# Shaping a nanobody against a fibronectin type III domain

The starting design is a 121-residue nanobody that sits across several strands and loops of its target, the fibronectin type III domain of human fibronectin type III domain-containing protein 8. Every structure and outcome here is computed, not measured.

Target sequence: PDTPFIFEHTVNNSTAVISWTYALGKQPVSFYQLLLQEVAKTQENELPEAKNRPWIFNKILGTTVKLMELKPNTCYCLSVRAANTAGVGKWCKPYKFATLAT

Starting design: ELQLVESGGGLVQAGGSLTVSCAASGSIDDLIYLGWSRQAPGKERELVAEITFFLSAKYADTVKGRFTISRDNAKNTLYLQMNSLKPEDTAMYYCAATDGNTEDPYPYAYWGQGTQVTVSG

Modelled complex:
């Protein structure tokens, strides 16, 4: 299937609602997967230091998801891919957001 | 099936540098983690360095500041630059990767057969 495009997010101090476009393909999308990683702020010339391994959210049936139990005042990077009966598509361009303080 | 082949190992004197490479038989663009692990005789395999899909890197404390992991997605190749090598770095170095199709967050799904690095000194 085609690569989803993330077009909207809303956040508070512990949650984020992420929305993306329906992935077109020869077959209907069976589910989406979302990859989420807490990242440290980095300088432009260096790889960011990983805070943990990415979290994988499987079997997302729609084009929006509410991420819960996030740390406040924290930067995250995420990507989404679609799967159908023909296989798994590519991860979308990484999308960054930060939770609010408090 | 993704195949990983390491190269660039060899004998090097303490204080020296060496780059090991891992060539993939297909695209590495969508792999979630790629990493280098090492195993010395009589010891357990240990993670040395890992780079994620988001290009963030993690290093074992024993190599931090001396080793650098990088990935070249255009060449489907993972690198480990090893500087200031010590005799304790002597080990078989393995390339590994996962595409995230398992529910276990730790296991690498694909492994190379290893390249030997020997540091004399």
């Amino acid at each position: 299937p085609d690569t989803p495009f993330i077009f909207e997010h809303t956040v508070n101090n512990s949650t984020a609602v992420i929305s993306w476009t329906y992935a077109l393909g020869k077959q209907p999308v069976s589910f989406y997967q979302l990859l989420l990683q807490e990242v440290a702020k980095t300088q432009e010339n260096e790889l960011p230091e990983a805070k943990n391994r990415p979290w994988i959210f499987n079997k997302i049936l729609g084009t929006t998801v509410k991420l819960m139990e996030l740390k406040p005042n924290t930067c995250y990077c995420l990507s989404v891919r679609a799967a159908n009966t023909a296989g798994v598509g590519k991860w979308c361009k990484p999308y960054k957001f930060a939770t609010l303080a408090t | 099936e993704l195949q990983l082949v390491e190269s660039g190992g060899g004998l090097v004197q303490a204080g020296g540098s060496l780059t090991v490479s891992c060539a993939a038989s297909g695209s590495i663009d969508d792999l979630i983690y790629l990493g280098w692990s090492r195993q010395a005789p009589g010891k357990e395999r240990e993670l040395v360095a890992e780079i994620t899909f988001f290009l963030s890197a993690k290093y074992a404390d024993t190599v931090k500041g001396r080793f650098t992991i990088s990935r070249d997605n255009a060449k489907n190749t993972l690198y480990l630059q090893m500087n200031s090598l010590k005799p304790e770095d002597t080990a078989m170095y393995y390339c590994a990767a996962t595409d995230g199709n398992t529910e276990d967050p730790y296991p690498y799904a694909y492994w190379g057969q290893g390249t030997q690095v020997t540091v004399s000194g």

Numbering runs sequentially along each chain, without an antibody scheme, and all mutations are in the binder.

Of the three binding loops, CDR2 makes the broadest contact. Its Phe54 lies against target Leu35, Gln37, Cys77, Leu78, Ser79 and Pro94, while its backbone pairs with target Pro48 and Ala50. In CDR1, Asp30 meets target Lys90 and Trp91. CDR3 reaches target Arg53 through the backbone of Tyr106.

Each mutant is built on the working design, the best so far, and compared with it.

## CDR2 and the target's strands

What does changing phenylalanine 54 to leucine do to binding strength?

Prediction: It falls sharply. The mutant cannot be placed reliably on the target. Leucine is still hydrophobic, but may lack the broad, flat surface needed to cover the strands.

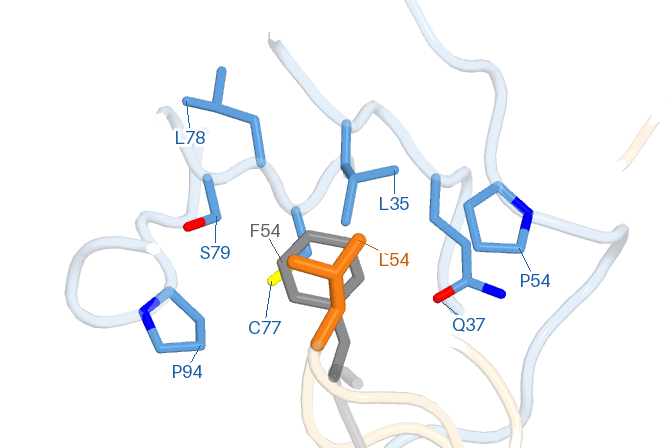
Phenylalanine 54 to leucine near target Leu35, Gln37 and Pro94, with the old side chain gray, the new one orange and target residues blue. Only one of the repeated predictions is pictured each time, with dashes for its possible hydrogen bonds; the text follows the consensus of the predictions, so the two can differ.

Consider threonine 52 to serine with alanine 57 to valine. Does the pair raise, lower or preserve binding?

Prediction: It raises binding, and both mutations enter the working design. Binder Ser52 keeps the hydrogen bond to target Gln37, though it no longer packs against that residue. Binder Val57 retains the backbone pairing and adds contact with target Leu47. That hydrophobic contact may help, but neither mutation is tested alone.

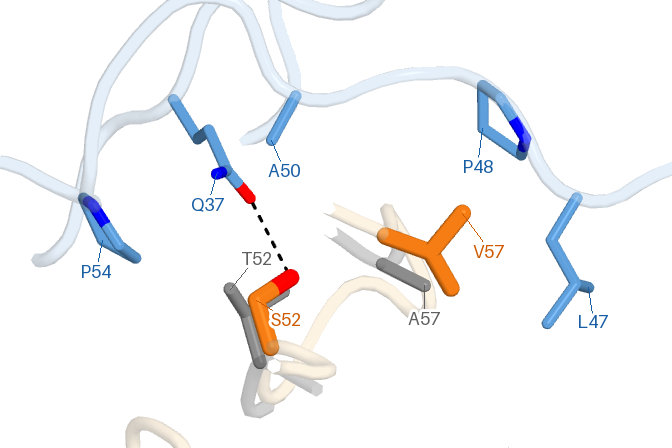
Threonine 52 to serine and alanine 57 to valine, with target Gln37, Leu47, Pro48, Ala50 and Pro54.

Does phenylalanine 54 to leucine, combined with valine 57 to isoleucine, hurt binding?

Prediction: Yes, badly. No dependable bound arrangement emerges. Losing the aromatic ring could be enough to explain this, so isoleucine's effect remains unknown.

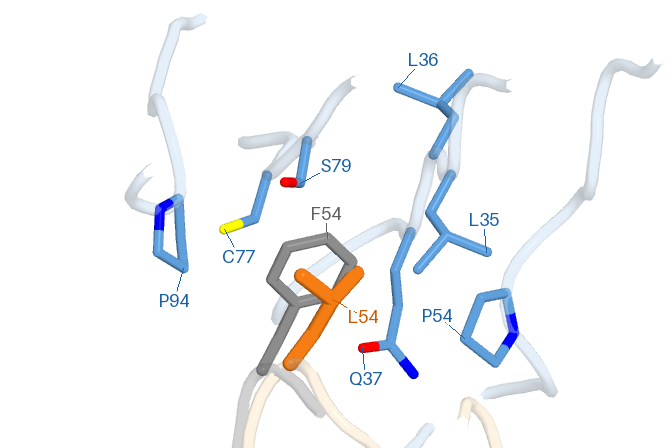
Phenylalanine 54 to leucine beside target Leu35, Gln37, Cys77 and Pro94.

## Charged contacts and their neighbours

Is glutamate 50 to arginine, with glycine 100 to alanine, an upgrade?

Prediction: No, it is a downgrade. Binder Glu50 forms a salt bridge with target Arg53, which the replacement arginine only grazes. Binder Ala100 gains a backbone hydrogen bond to target Arg81, while some packing is lost elsewhere. Swapping an attraction for like charges is a plausible cause, though the mutations are not separated.

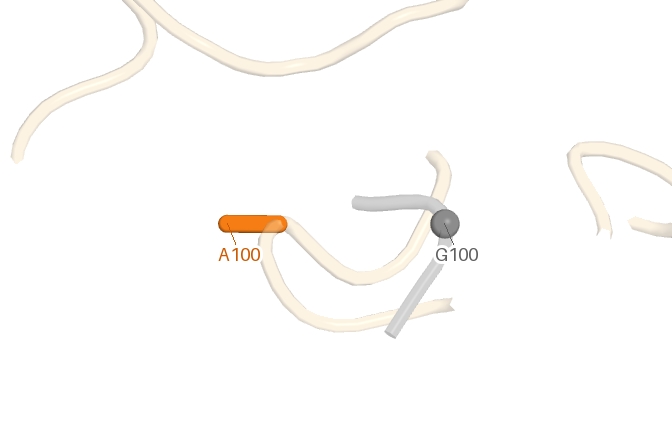
Glycine 100 to alanine, with the old binder laid onto the new pose and no target residue close enough to draw.

Does a mutant with aspartate 30 to valine and serine 56 to phenylalanine outperform the working design?

Prediction: No, it underperforms. Binder Val30 keeps its backbone hydrogen bond to target Trp91 but loses aspartate's packing, side-chain hydrogen bond and salt bridge to target Lys90. Binder Phe56 trades a hydrogen bond to target Gln37 for wider packing that reaches Val39 and Cys77. Either the lost polar contacts or the added bulk could be responsible.

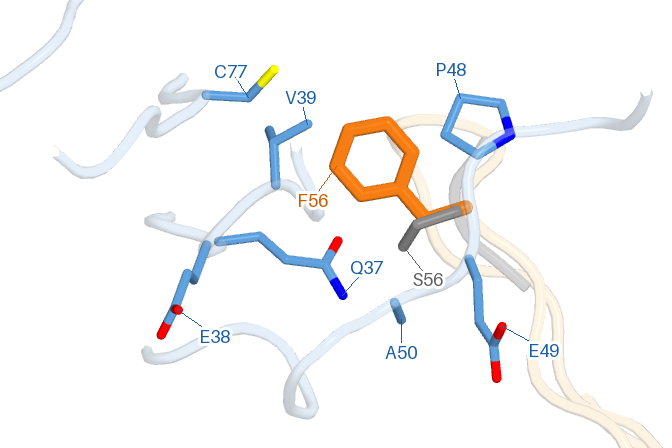
Serine 56 to phenylalanine among target Gln37, Val39, Pro48, Ala50 and Cys77.

How does leucine 55 to glycine affect binding strength?

Prediction: It is about the same, and the working design keeps leucine. Both residues only brush target Leu47 and Pro48, so removing the side chain probably sacrifices little.

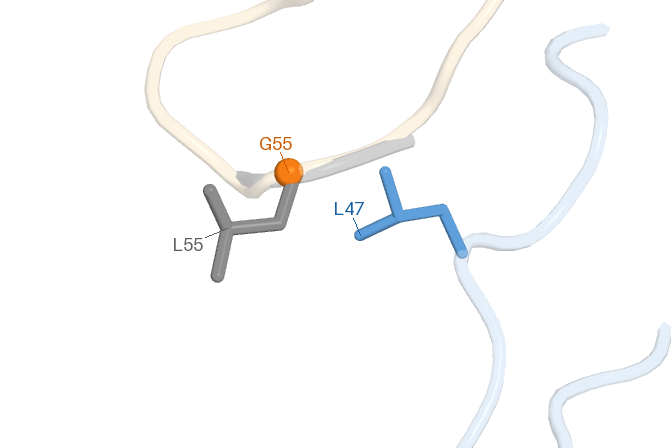
Leucine 55 to glycine near target Leu47.

## CDR1 and CDR3

Take aspartate 30 to tryptophan with proline 107 to tyrosine. Is binding raised, lowered or preserved?

Prediction: It is greatly lowered, and the mutant has no convincing placement. Tryptophan cannot reproduce aspartate's salt bridge to target Lys90, whereas binder Pro107 has only a glancing contact with target Arg53 to lose. This points toward position 30 without isolating it.

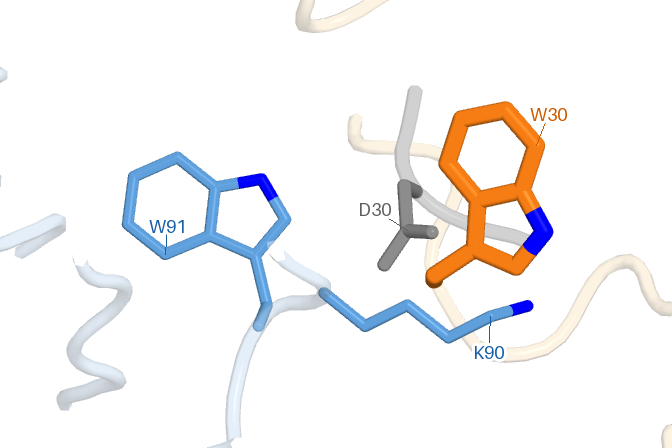
Aspartate 30 to tryptophan beside target Lys90 and Trp91.

Does tyrosine 106 to methionine hurt binding?

Prediction: No, binding is essentially unchanged, and tyrosine stays. In the working design, Tyr106 has no consistent target contact. The methionine bonds to target Arg53 through its backbone, an interaction that needs no particular side chain.

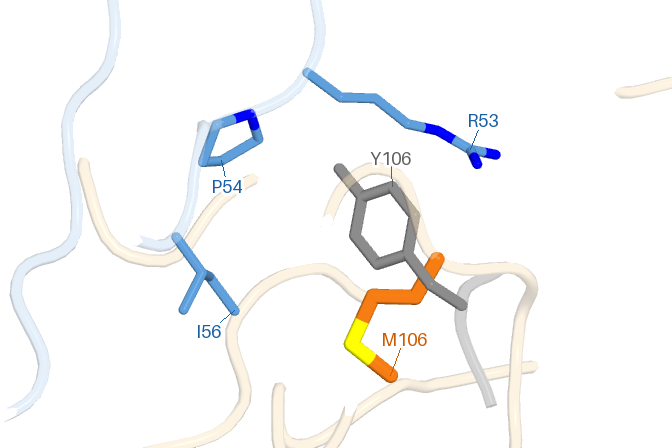
Tyrosine 106 to methionine near target Arg53, Pro54 and Ile56.

Is aspartate 30 to serine, together with aspartate 99 to glutamine, an upgrade?

Prediction: No, it is a steep downgrade, with no trustworthy pose. In the working design, these aspartates meet target Lys90 by a salt bridge and target Arg81 by a backbone hydrogen bond, respectively. Removing two negative charges near positive residues may weaken the attraction.

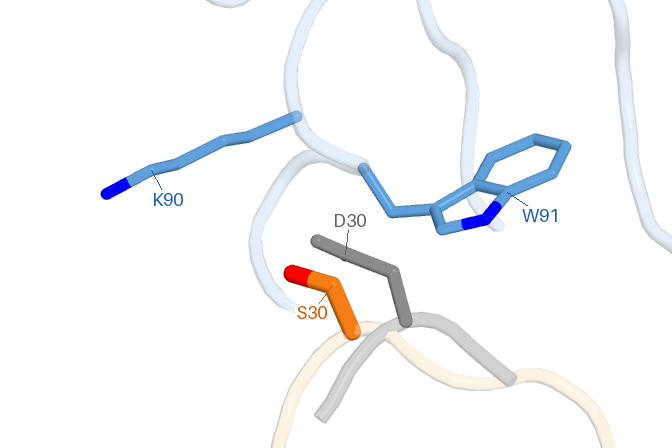
Aspartate 30 to serine beside target Lys90 and Trp91.

Is it fair to say that proline 107 to leucine outperforms the working design?

Prediction: No, the two are on par, and proline stays. Leucine loses a faint contact with target Arg53, while small gains and losses appear elsewhere. Proline seems dispensable in this setting.

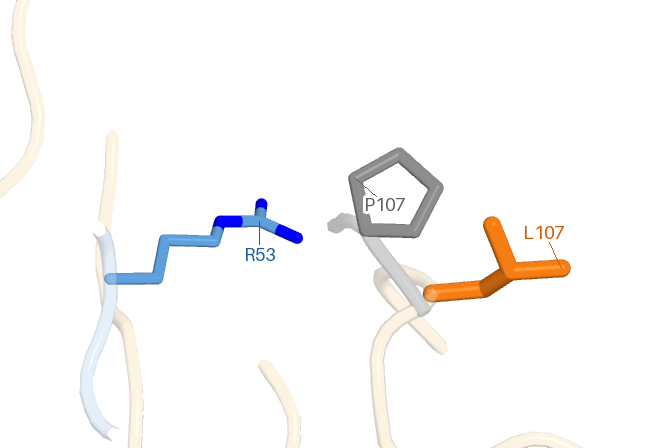
Proline 107 to leucine near target Arg53.

## The CDR2 turn

What happens to binding strength with phenylalanine 54 to leucine plus proline 107 to glutamate?

Prediction: It decreases. Binder Leu54 stays on the strands and picks up target Pro54, but no longer reaches target Leu78 or Ser79. Binder Glu107 finds no lasting partner. Poorer coverage of the strands would fit the earlier leucine mutants.

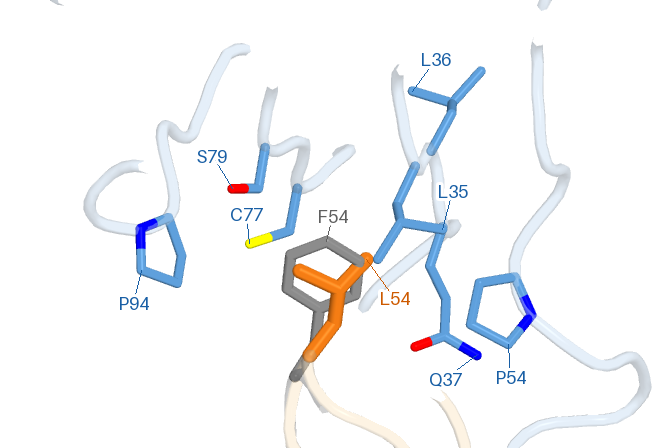
Phenylalanine 54 to leucine among target Leu35, Gln37, Pro54, Cys77 and Pro94.

Consider serine 56 to alanine. Does it raise, lower or preserve binding?

Prediction: It raises binding and joins the working design. Alanine still rests against target Pro48 and Ala50 but gives up the hydrogen bond to target Gln37. The salt bridge from binder Lys64 to target Glu49 also disappears, so the contacts alone do not explain the gain. Perhaps serine's hydrogen bond fails to repay the cost of taking its hydroxyl out of water.

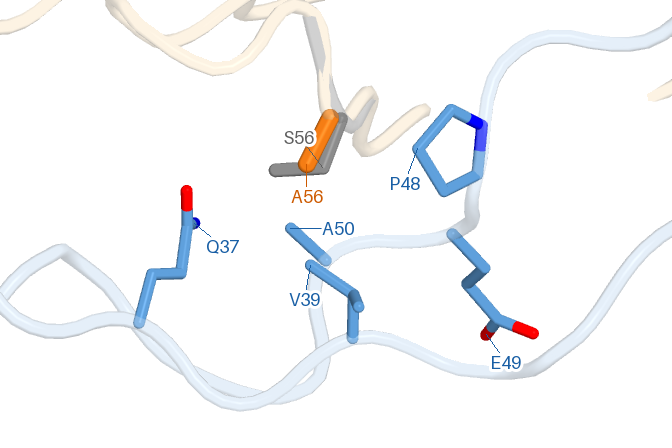
Serine 56 to alanine beside target Gln37, Pro48 and Ala50.

Does leucine 55 to glutamate hurt binding?

Prediction: No, it helps, and glutamate is carried forward. Like leucine, it only skims target Leu47 and Pro48, so no new contact accounts for the improvement. Since glycine makes little difference here, the benefit may come from glutamate's charge or polarity more than from removing leucine.

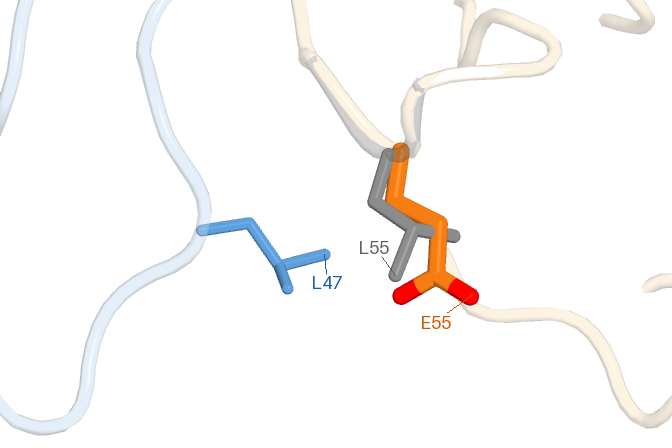
Leucine 55 to glutamate near target Leu47.

With these new neighbours, is phenylalanine 54 to leucine an upgrade?

Prediction: No, it is a large downgrade. This time leucine touches the same target residues as phenylalanine, so its contacts do not explain the drop. The ring may fit that surface more closely, since touching the same partners need not mean packing equally well.

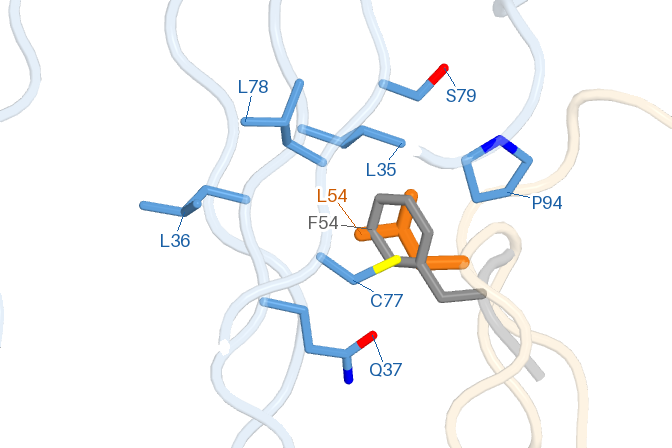
Phenylalanine 54 to leucine against target Leu35, Gln37, Cys77, Leu78, Ser79 and Pro94.

## CDR3 and the edges of the interface

Does valine 57 to asparagine, paired with glycine 100 to methionine, outperform the working design?

Prediction: No, it falls far short. Binder Asn57 keeps the backbone pairing but loses contact with target Leu47. Binder Met100 settles against target Gln33, Ile56 and Trp91, where glycine only grazes Ile56. Meanwhile, binder Asp30 switches its salt bridge from target Lys90 to Arg81 and loses a hydrogen bond to target Trp91. The new packing may come at the expense of established contacts, though either mutation could contribute.

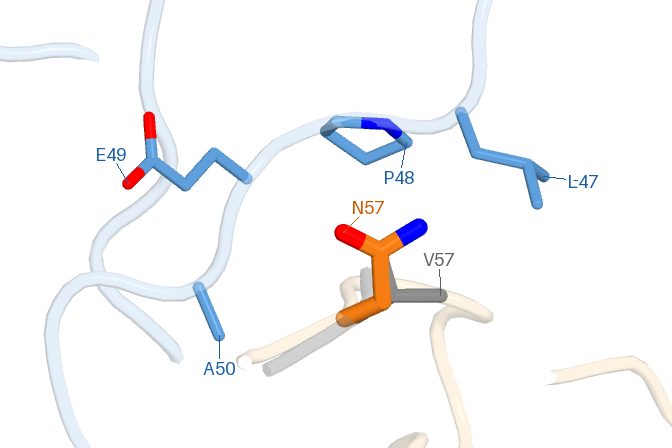
Valine 57 to asparagine beside target Leu47, Pro48, Glu49 and Ala50.

What is the impact of tyrosine 108 to phenylalanine on binding strength?

Prediction: It decreases. Both rings make only marginal contact with target Arg53, but neighbouring binder Pro107 loses its packing against that arginine. The tyrosine hydroxyl may help indirectly by positioning CDR3.

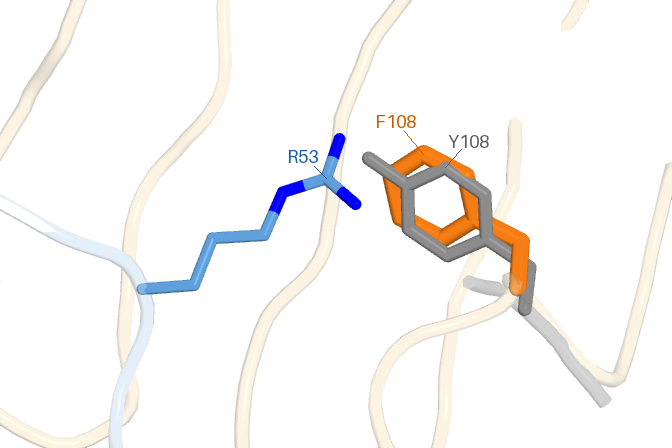
Tyrosine 108 to phenylalanine near target Arg53.

Does proline 105 to leucine raise, lower or preserve binding?

Prediction: It lowers binding. Proline has no stable target contact, and leucine scarcely reaches target Arg53. Binder Pro107 exchanges its packing on that arginine for a backbone hydrogen bond, and binder Asn101 gains a hydrogen bond to target Arg81. These shifts give no clear explanation, but proline's rigidity may support the loop's shape.

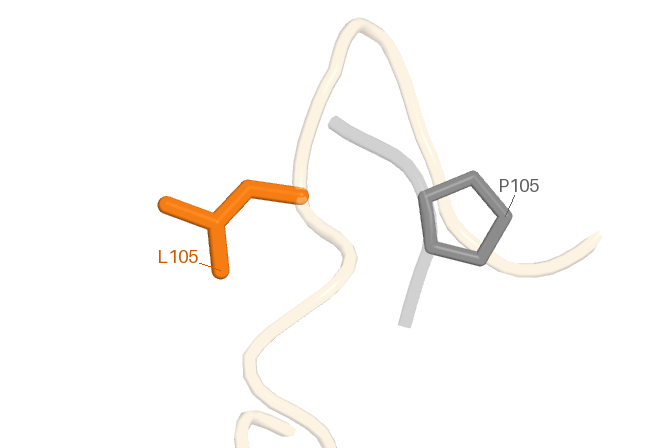
Proline 105 to leucine, with the old binder laid onto the new pose and no target residue close enough to draw.

## What this target surface wants

The best design carries threonine 52 to serine, leucine 55 to glutamate, serine 56 to alanine and alanine 57 to valine, all in CDR2. It is predicted to bind far better than the start, with moderate confidence in the modelled interface.

Final design: ELQLVESGGGLVQAGGSLTVSCAASGSIDDLIYLGWSRQAPGKERELVAEISFFEAVKYADTVKGRFTISRDNAKNTLYLQMNSLKPEDTAMYYCAATDGNTEDPYPYAYWGQGTQVTVSG

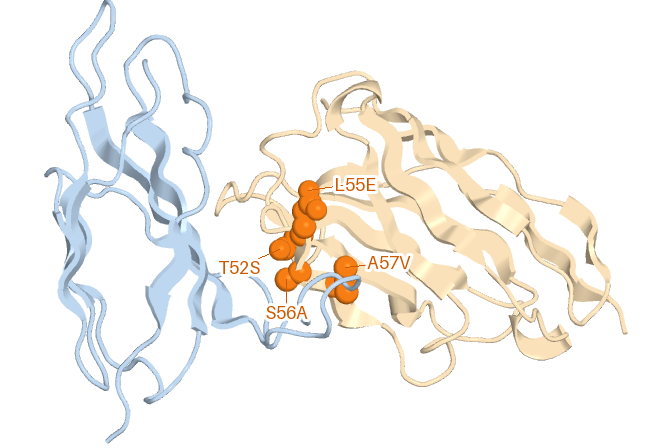
The whole final complex, with the target pale blue, the binder pale orange and side chains that differ from the start as orange spheres.

Above all, the predictions favor phenylalanine at binder position 54, lying across the target's strands. Nearby, binder Ile32 and Phe53 cover target Leu35 and Trp91, and binder Tyr33 rests on target Arg53 and Pro54, although no mutant tests these three positions.

Around that core, they favor a binder with glutamate at 55 and a small, nonpolar alanine at 56. Serine at 52 and valine at 57 are favored as a pair, supplying a hydrogen bond to target Gln37 and hydrophobic contact with target Leu47. Acidic side chains at binder positions 30 and 50 appear to suit target Lys90 and Arg53, though that evidence comes only from double mutants.

The predictions argue against leucine at binder position 54, which fares worse in every setting tried, and against giving up those two salt bridges. In CDR3, they tolerate methionine at 106 or leucine at 107 but favor keeping Pro105 and Tyr108, so a residue with little target contact is not necessarily free to change.